# A nanobody against a Frankiaceae thioesterase domain

The target was a thioesterase domain-containing protein from Frankiaceae.

Target sequence: MTSTVPARPGDPGQEMPPLRRIVAELGLRSEGEGTTRRGEADVIPELCLPGTSLLRTSVLATWADVLAGTVAGQAKRPRVTVTLELEVQVRRAPRVGERVEIVATAIKIGRTVTVCETRFLDGRTGELTALSHASFVVSPNPLHVFPDGFPKVLPTGPRLTVPLAERVGRTITKPGEVEVPRRPDGLNASGAIQGGIVAFAAEEAVLSLLAEPVALSSLNVRYLRQISTGPARATARLHGAFADVDIADAGADRLATLATARLPGSL

Starting nanobody, numbered sequentially rather than by an antibody scheme: QVQLVESGGGLVQPGGRLRLSCAASGFTFAMYAMQWYRQSPGTERELVAAIYAGTDRIDYGDSVKGRFTISRDNAKTTVYLEMNSLKPEDTATYYCSASNDLDWYWGRGTQVTVSS

A model of the two together, with the target as the first chain:
Amino acid sequence: MTSTVPARPGDPGQEMPPLRRIVAELGLRSEGEGTTRRGEADVIPELCLPGTSLLRTSVLATWADVLAGTVAGQAKRPRVTVTLELEVQVRRAPRVGERVEIVATAIKIGRTVTVCETRFLDGRTGELTALSHASFVVSPNPLHVFPDGFPKVLPTGPRLTVPLAERVGRTITKPGEVEVPRRPDGLNASGAIQGGIVAFAAEEAVLSLLAEPVALSSLNVRYLRQISTGPARATARLHGAFADVDIADAGADRLATLATARLPGSL
Amino acid sequence: QVQLVESGGGLVQPGGRLRLSCAASGFTFAMYAMQWYRQSPGTERELVAAIYAGTDRIDYGDSVKGRFTISRDNAKTTVYLEMNSLKPEDTATYYCSASNDLDWYWGRGTQVTVSS
């Protein structure tokens, strides 16, 4: 039986607080149709490397994954697409107070793989600050369909009020090894940890090996399988200015994602 | 316009049963995970059950496992919660929710009261 009194029988004098998507709290605003989608976001301290004014490379990766994923999914409608690989190359990390303009475009729409390019531009000058390429494949599950496609305007939510590492619940188990829990506000529609949060775990594992935080000059993530049990356990190894990272579904004892990263100063 | 409308709540005796329904509109239902949450006065919101898009995965809160069953009918754009062996501790406002990678929508809730 439904409540016959709006808000009162089911509202013990408290407002119903919304649960918020972590990925939506990263502040991407976007709209578009067809093979190009445009977005923008403001750089706030909560999105930055701790103790710095520099935007996290994993946040750029997440914005690219969301925006380019929408473009790829629209191109393959009614089928759902999944991310296979997501690469970000950073020319200059955006800083607190900047607006980033973001443009995702389908470069190739093939039978098997759709490739998207995402450009990150300084909102004031138009200068290219980062570039991303991502590959998507149609979900092998034939029941994964969305006949209506994506909305012209993607939904937004309130911005983060705490640093991203705290919001995600990341723990550092030892230098080079971090865990990110599987939690309701960090899941995709299939119940797996969202790909942007997996990219964040890779970044955190690399940073935990460094004396000082730095904005990764590149981050490349290869999604092998979903992390449906959790936590995501990222283990990083340094090789000079290059790092590799394994991300396991620790609860399922399975490798789920591979990542590579490059530190700045590799001239 | 997104709408989630719960129904089926009410007063029931301990050991009884109820079936909650949540009719959804305004979005592509099959692409969303659907959840039931509940909240009693003075407590935090608790996940009761979640059913996901395009997979067999279902999650239940520890306090309801074996007693409650979540299901969905994509053709009717409706999610259900079958509640059996109800206890006074199950008394709460029950909320339907729908989520994907970015969105999370909430219904207004339906009251379930379990008392003798």

All structures and binding effects here are model predictions, and experiments might show otherwise.

## CDR2 and CDR3 around target R182 and A189

The first candidate carried D59→S in CDR2, where the aspartate had formed a salt bridge with target R182. Computed binding went down. The serine found no lasting partner, suggesting that a short, neutral side chain could not replace the charge pair.

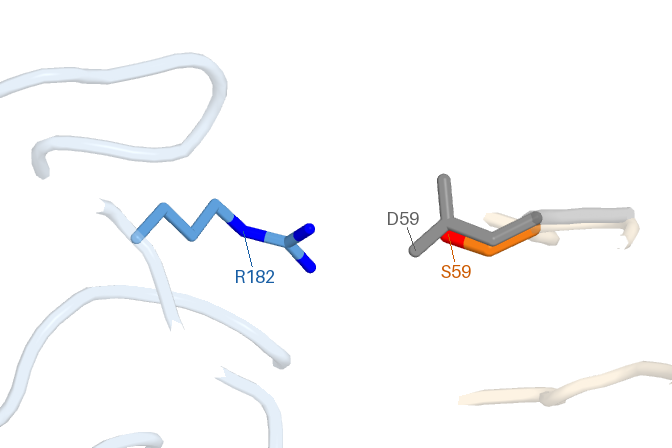
D59→S near target R182, with the old side chain gray, the new one orange and target residues blue. In every panel, a dashed line is a polar contact in that particular model; the text follows the consensus of the predictions, so the two can differ.

Y52→R + N100→Q altered two loops. In CDR2, Y52 had hydrogen-bonded to target R182 and lain against L187, S190 and G191, while the backbone of CDR3's N100 had bonded to target R21. This candidate was far inferior by the score and could not be placed reliably. Arginine beside R182 may have been repelled, although the glutamine could also have contributed.

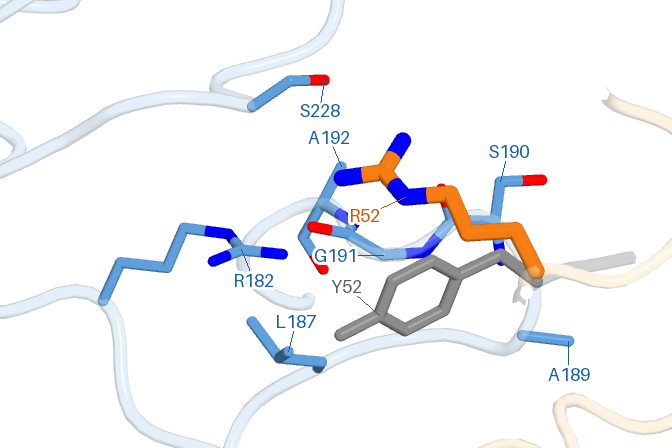
Y52→R overlaid on the earlier pose, with target R182, L187, S190 and G191.

Next came A53→G + D101→G. A53 had made backbone hydrogen bonds with target A189 and S190, and D101 had touched N188 and bonded to A189 and Q194. The pair was predicted to destabilize the complex greatly, leaving no dependable binding geometry. Two glycines may have loosened the loops that held this stretch of the target.

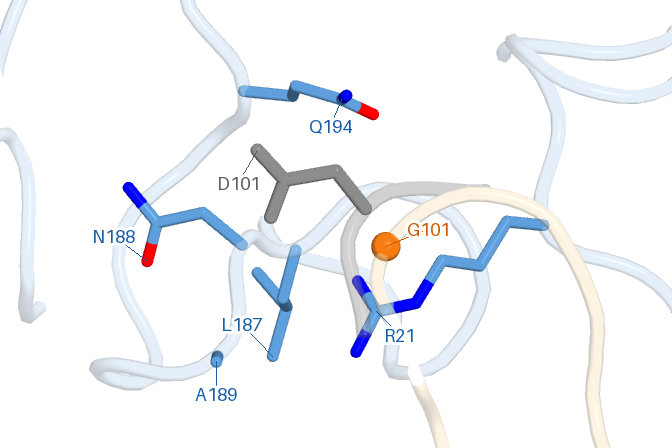
D101→G beside target N188, A189 and Q194.

## CDR2 and CDR1 along target N141–F146

G54→H added a side chain where the binder's backbone had hydrogen-bonded to target N141. Computed binding stayed about level, and the starting design was retained. The binder shifted, and the histidine touched and bonded to target H144, perhaps only offsetting the loss of the N141 bond and of binder L102's contact with V23.

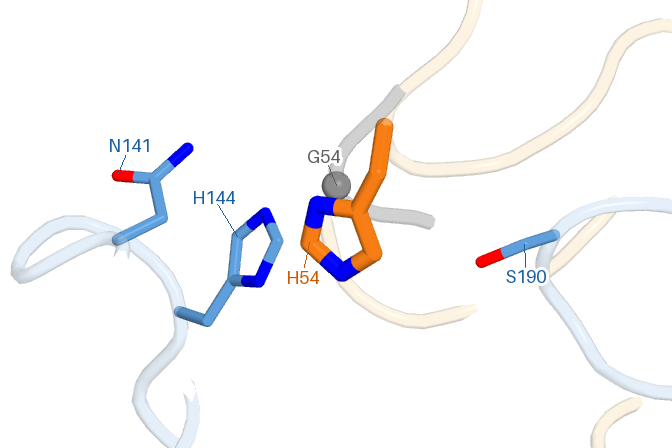
G54→H with target N141 and H144.

In R57→N + N100→L, the arginine had rested against the like-charged target R182 and bonded to the backbone of S228, while N100 had bonded to R21. Computed binding fell sharply. N57 bonded to the target's S190 backbone and L100 reached F146, but in the shifted pose binder Y52 lost its bond to R182 and D101 lost N188 and A189. Those losses may have outweighed any relief of charge repulsion.

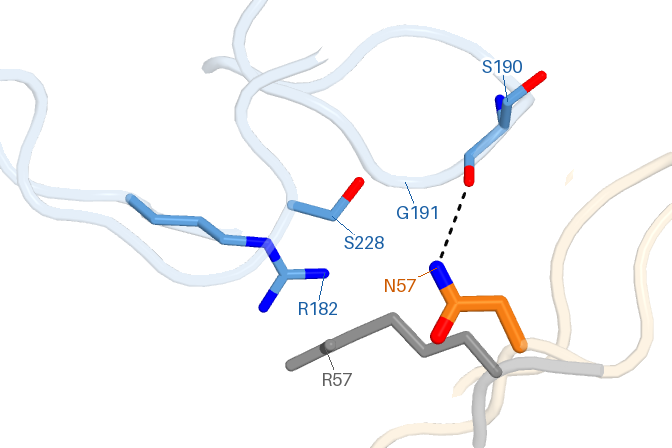
R57→N among target R182, S190 and S228.

M31→Y + W104→K replaced a CDR1 methionine lying against target V80, V145 and F146, and a CDR3 tryptophan spanning L19, R21, P184 and D185. The result was much inferior by the score. Y31 kept the methionine's partners, but K104 only grazed L19 as the pose moved. Losing the broad aromatic surface was the likelier cause, though neither change was tested alone.

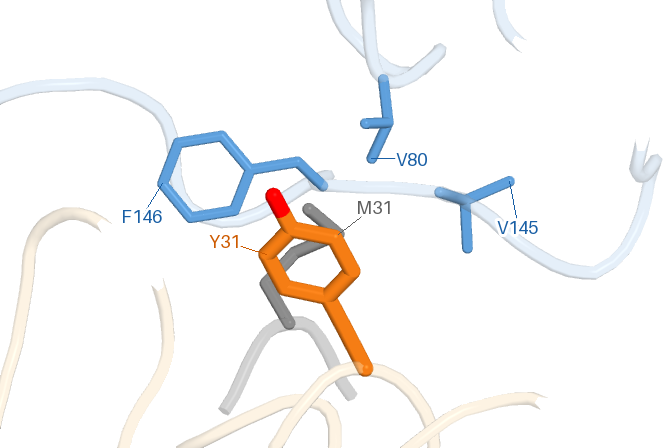
M31→Y against target V80, V145 and F146.

G54→L + D103→P revisited the glycine that bonded to target N141 and replaced a CDR3 aspartate resting on P155. Computed binding went up, and this became the best design so far. L54 settled against target L143 and P103 stayed on P155, while the shifted binder gave up D101's contacts with N188 and A189. Both new side chains plausibly suited their nonpolar neighbors.

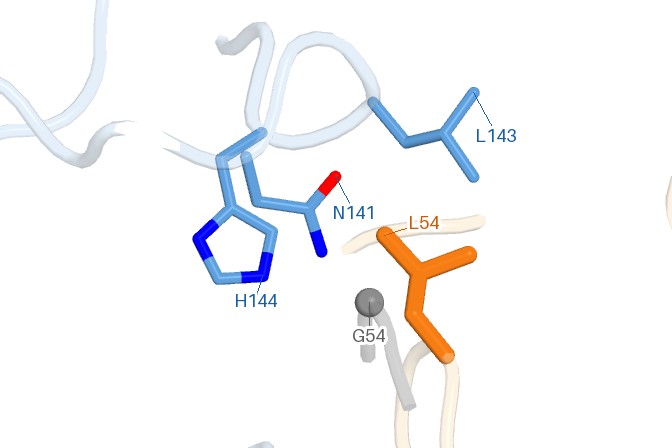
G54→L near target N141, L143 and H144.

L54→G removed the side chain touching target L143 while keeping P103. The reversion was predicted to destabilize the complex strongly. Glycine made no stable contact, and binder T28 and M31 both lost target F146. The proline alone therefore did not explain the preceding gain. Leucine seemed to supply hydrophobic contact and steady nearby CDR1.

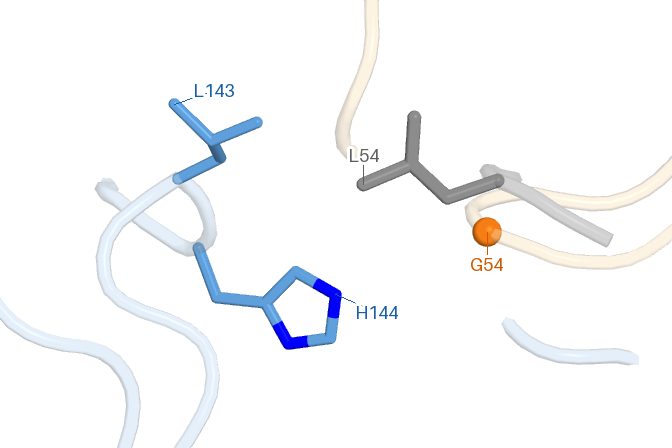
L54→G beside target L143 and H144.

## CDR1 and CDR3 beside target F146–P155

F27→S + D101→N changed a CDR1 phenylalanine that only brushed target D148 and the aspartate whose backbone bonded to Q194. By the score, it was far inferior to the best design so far. S27 gained a hydrogen bond to D148 and N101's backbone bonded to R21 instead of Q194, but binder M31 lost F146. Since F27 commonly supports CDR1 from within, its removal may have unsettled the loop.

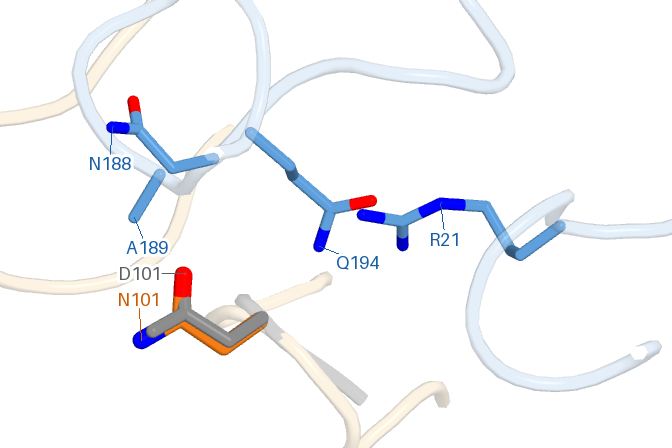
D101→N with target R21, N188, A189 and Q194.

T28→V + D101→E again involved the residue bonded to target Q194, along with a threonine that touched F146 and made two hydrogen bonds to D148. Computed binding dropped steeply. V28 touched both partners but formed neither bond, while E101 kept Q194 and came close to the negatively charged target D65. Lost hydrogen bonds and charge repulsion were both plausible costs.

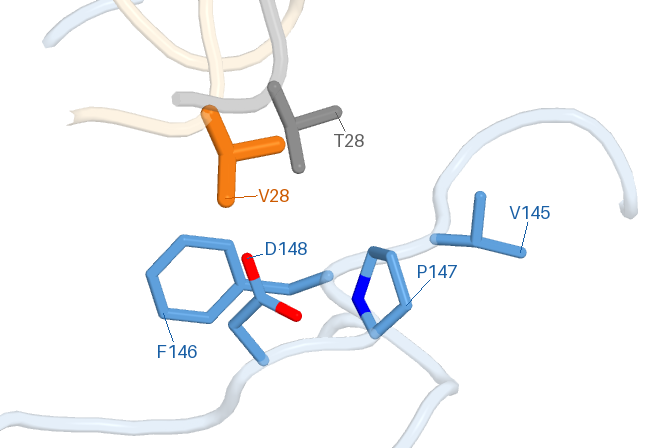
T28→V alongside target F146, P147 and D148.

Y32→V shortened a CDR1 side chain that only skimmed target F146 and A189. This candidate was inferior by the score. Valine retained just a faint contact with A189, and the binder moved, its framework R45 gaining contacts along target M16–P18 while T55 and L102 lost S190 and A24. The ring may have helped position the loops despite its little direct contact.

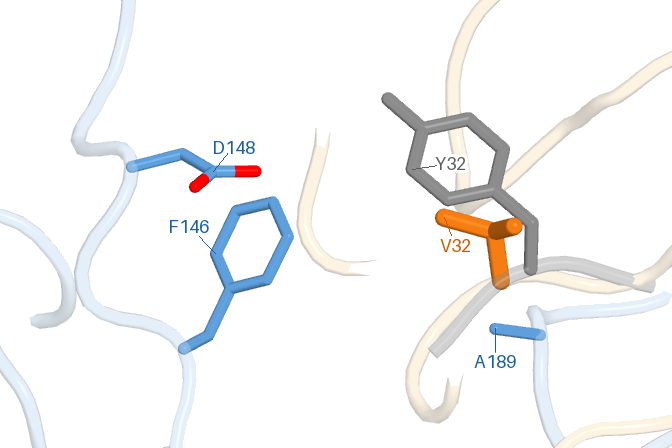
Y32→V with target F146 and A189.

P103→I replaced the CDR3 proline resting on target P155. The change was predicted to stabilize the complex and was carried forward with L54 in the new best design so far. In an adjusted pose, I103 met target P151, binder L102 exchanged A24 for F150, D101 regained N188 and framework Y95 reached M16. A branched hydrocarbon probably suited this proline-rich surface, and releasing proline's backbone constraint may also have helped.

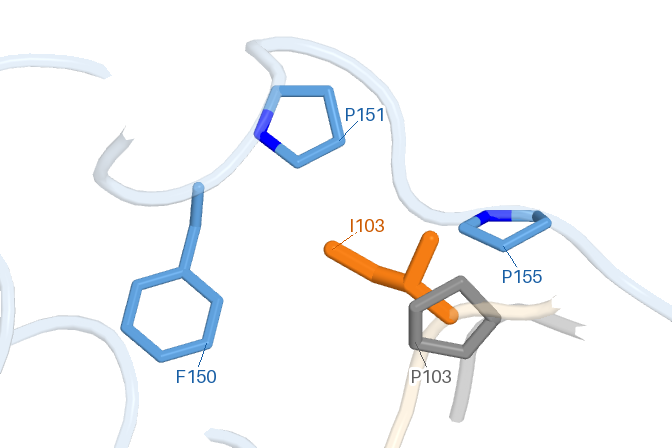
P103→I near target F150, P151 and P155.

## Around target A189, D148 and R182

A33→I + Y52→F enlarged a CDR1 alanine touching target A189 and removed the hydroxyl from the tyrosine covering L187 and A189–G191. Computed binding went down substantially. I33 still met A189, but F52 did not, and the displaced binder lost both L54's contact with L143 and L102's with F150. Crowding by isoleucine was one possible cause, which could not be separated from loss of the hydroxyl.

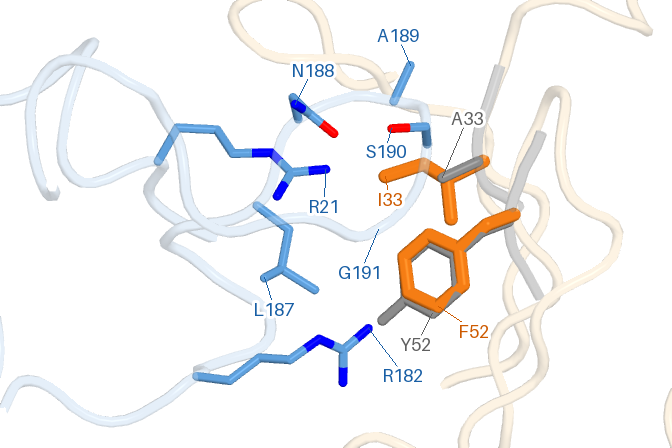
Y52→F + A33→I around target L187, A189, S190 and G191.

T28→W replaced the threonine that lay against target F146 and P147 and bonded twice to D148. A large destabilization of the complex was predicted. Tryptophan touched all three but made neither hydrogen bond, and the binder shifted. As with valine, nonpolar contact apparently could not make up for the bonds to D148.

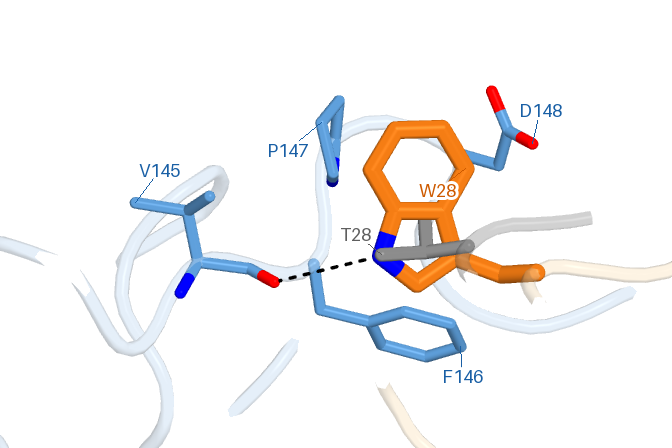
T28→W against target F146, P147 and D148.

Y52→R + R57→F replaced the tyrosine on target L187 and A189–G191 and the arginine contacting R182 and S228. The candidate proved far inferior by the score, with no credible placement on the target. Both candidates with R52 had now behaved this way, suggesting that a positive charge served poorly in place of the ring, though each carried a second change.

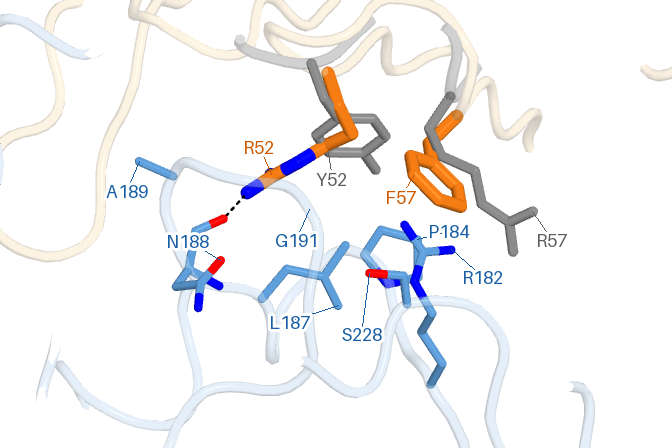
Y52→R + R57→F with target R182, L187, A189 and S228.

R57→N + Y105→F changed the same arginine by target R182 and S228, together with a CDR3 tyrosine just within reach of P6. Computed binding was essentially unchanged, and the pair was not adopted. N57 again bonded to the target's S190 backbone, and F105 rested on P9. Asparagine thus seemed tolerable here, hinting that N100→L had driven the earlier drop, although the surrounding sequence differed.

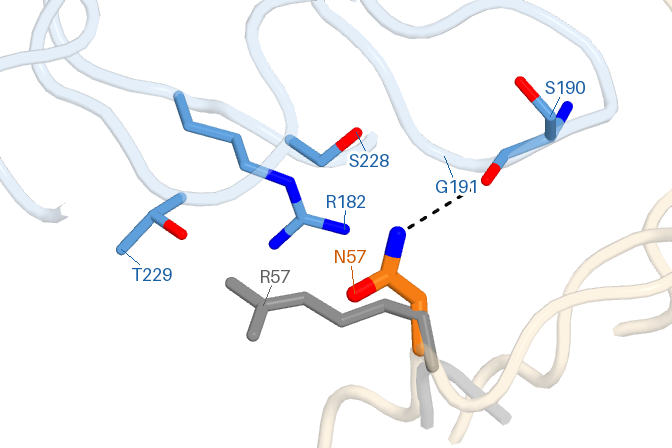
R57→N near target R182, S190 and S228.

## The whole interface

The best design overall combined G54→L + D103→I, the latter reached through proline. It was far superior to the start by the score, and its interface was predicted with confidence.

Final nanobody: QVQLVESGGGLVQPGGRLRLSCAASGFTFAMYAMQWYRQSPGTERELVAAIYALTDRIDYGDSVKGRFTISRDNAKTTVYLEMNSLKPEDTATYYCSASNDLIWYWGRGTQVTVSS

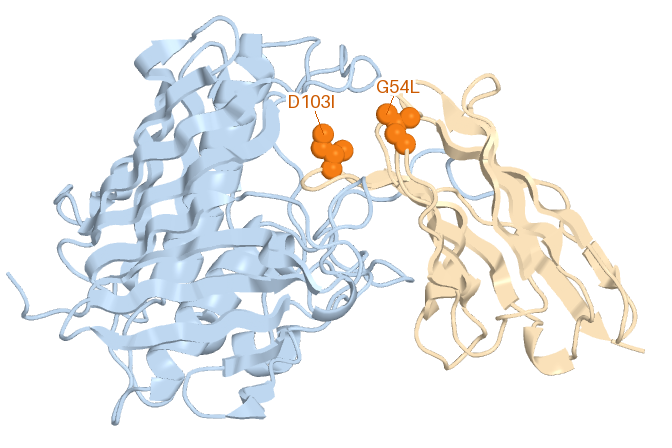
The final complex, with the target pale blue, the binder pale orange and the changed side chains as orange spheres.

The predictions favored aliphatic side chains at two binder positions: leucine at 54 against target L143, and isoleucine at 103 against P151, with neighboring L102 on V66 and F150. They also favored keeping a small hydrogen-bonding threonine at 28 for target D148, an acidic residue at 59 for R182, and tyrosine at 32 near F146.

Evidence from paired changes was less certain. It supported binder Y52 over target L187–G191, alanines at 33 and 53 beside A189, aspartate at 101 by N188 and Q194, and the broad ring of W104 over L19, along with retaining F27 and N100. Position 57 appeared to accept arginine or asparagine.

The predictions argued against shrinking binder L54 or Y32, removing the charge at 59, or trading T28's hydrogen bonds for bulk, and more tentatively against arginine at 52 or glutamate at 101. Overall, they favored adding nonpolar contact at target L143 and P151 while preserving the polar links to D148 and R182.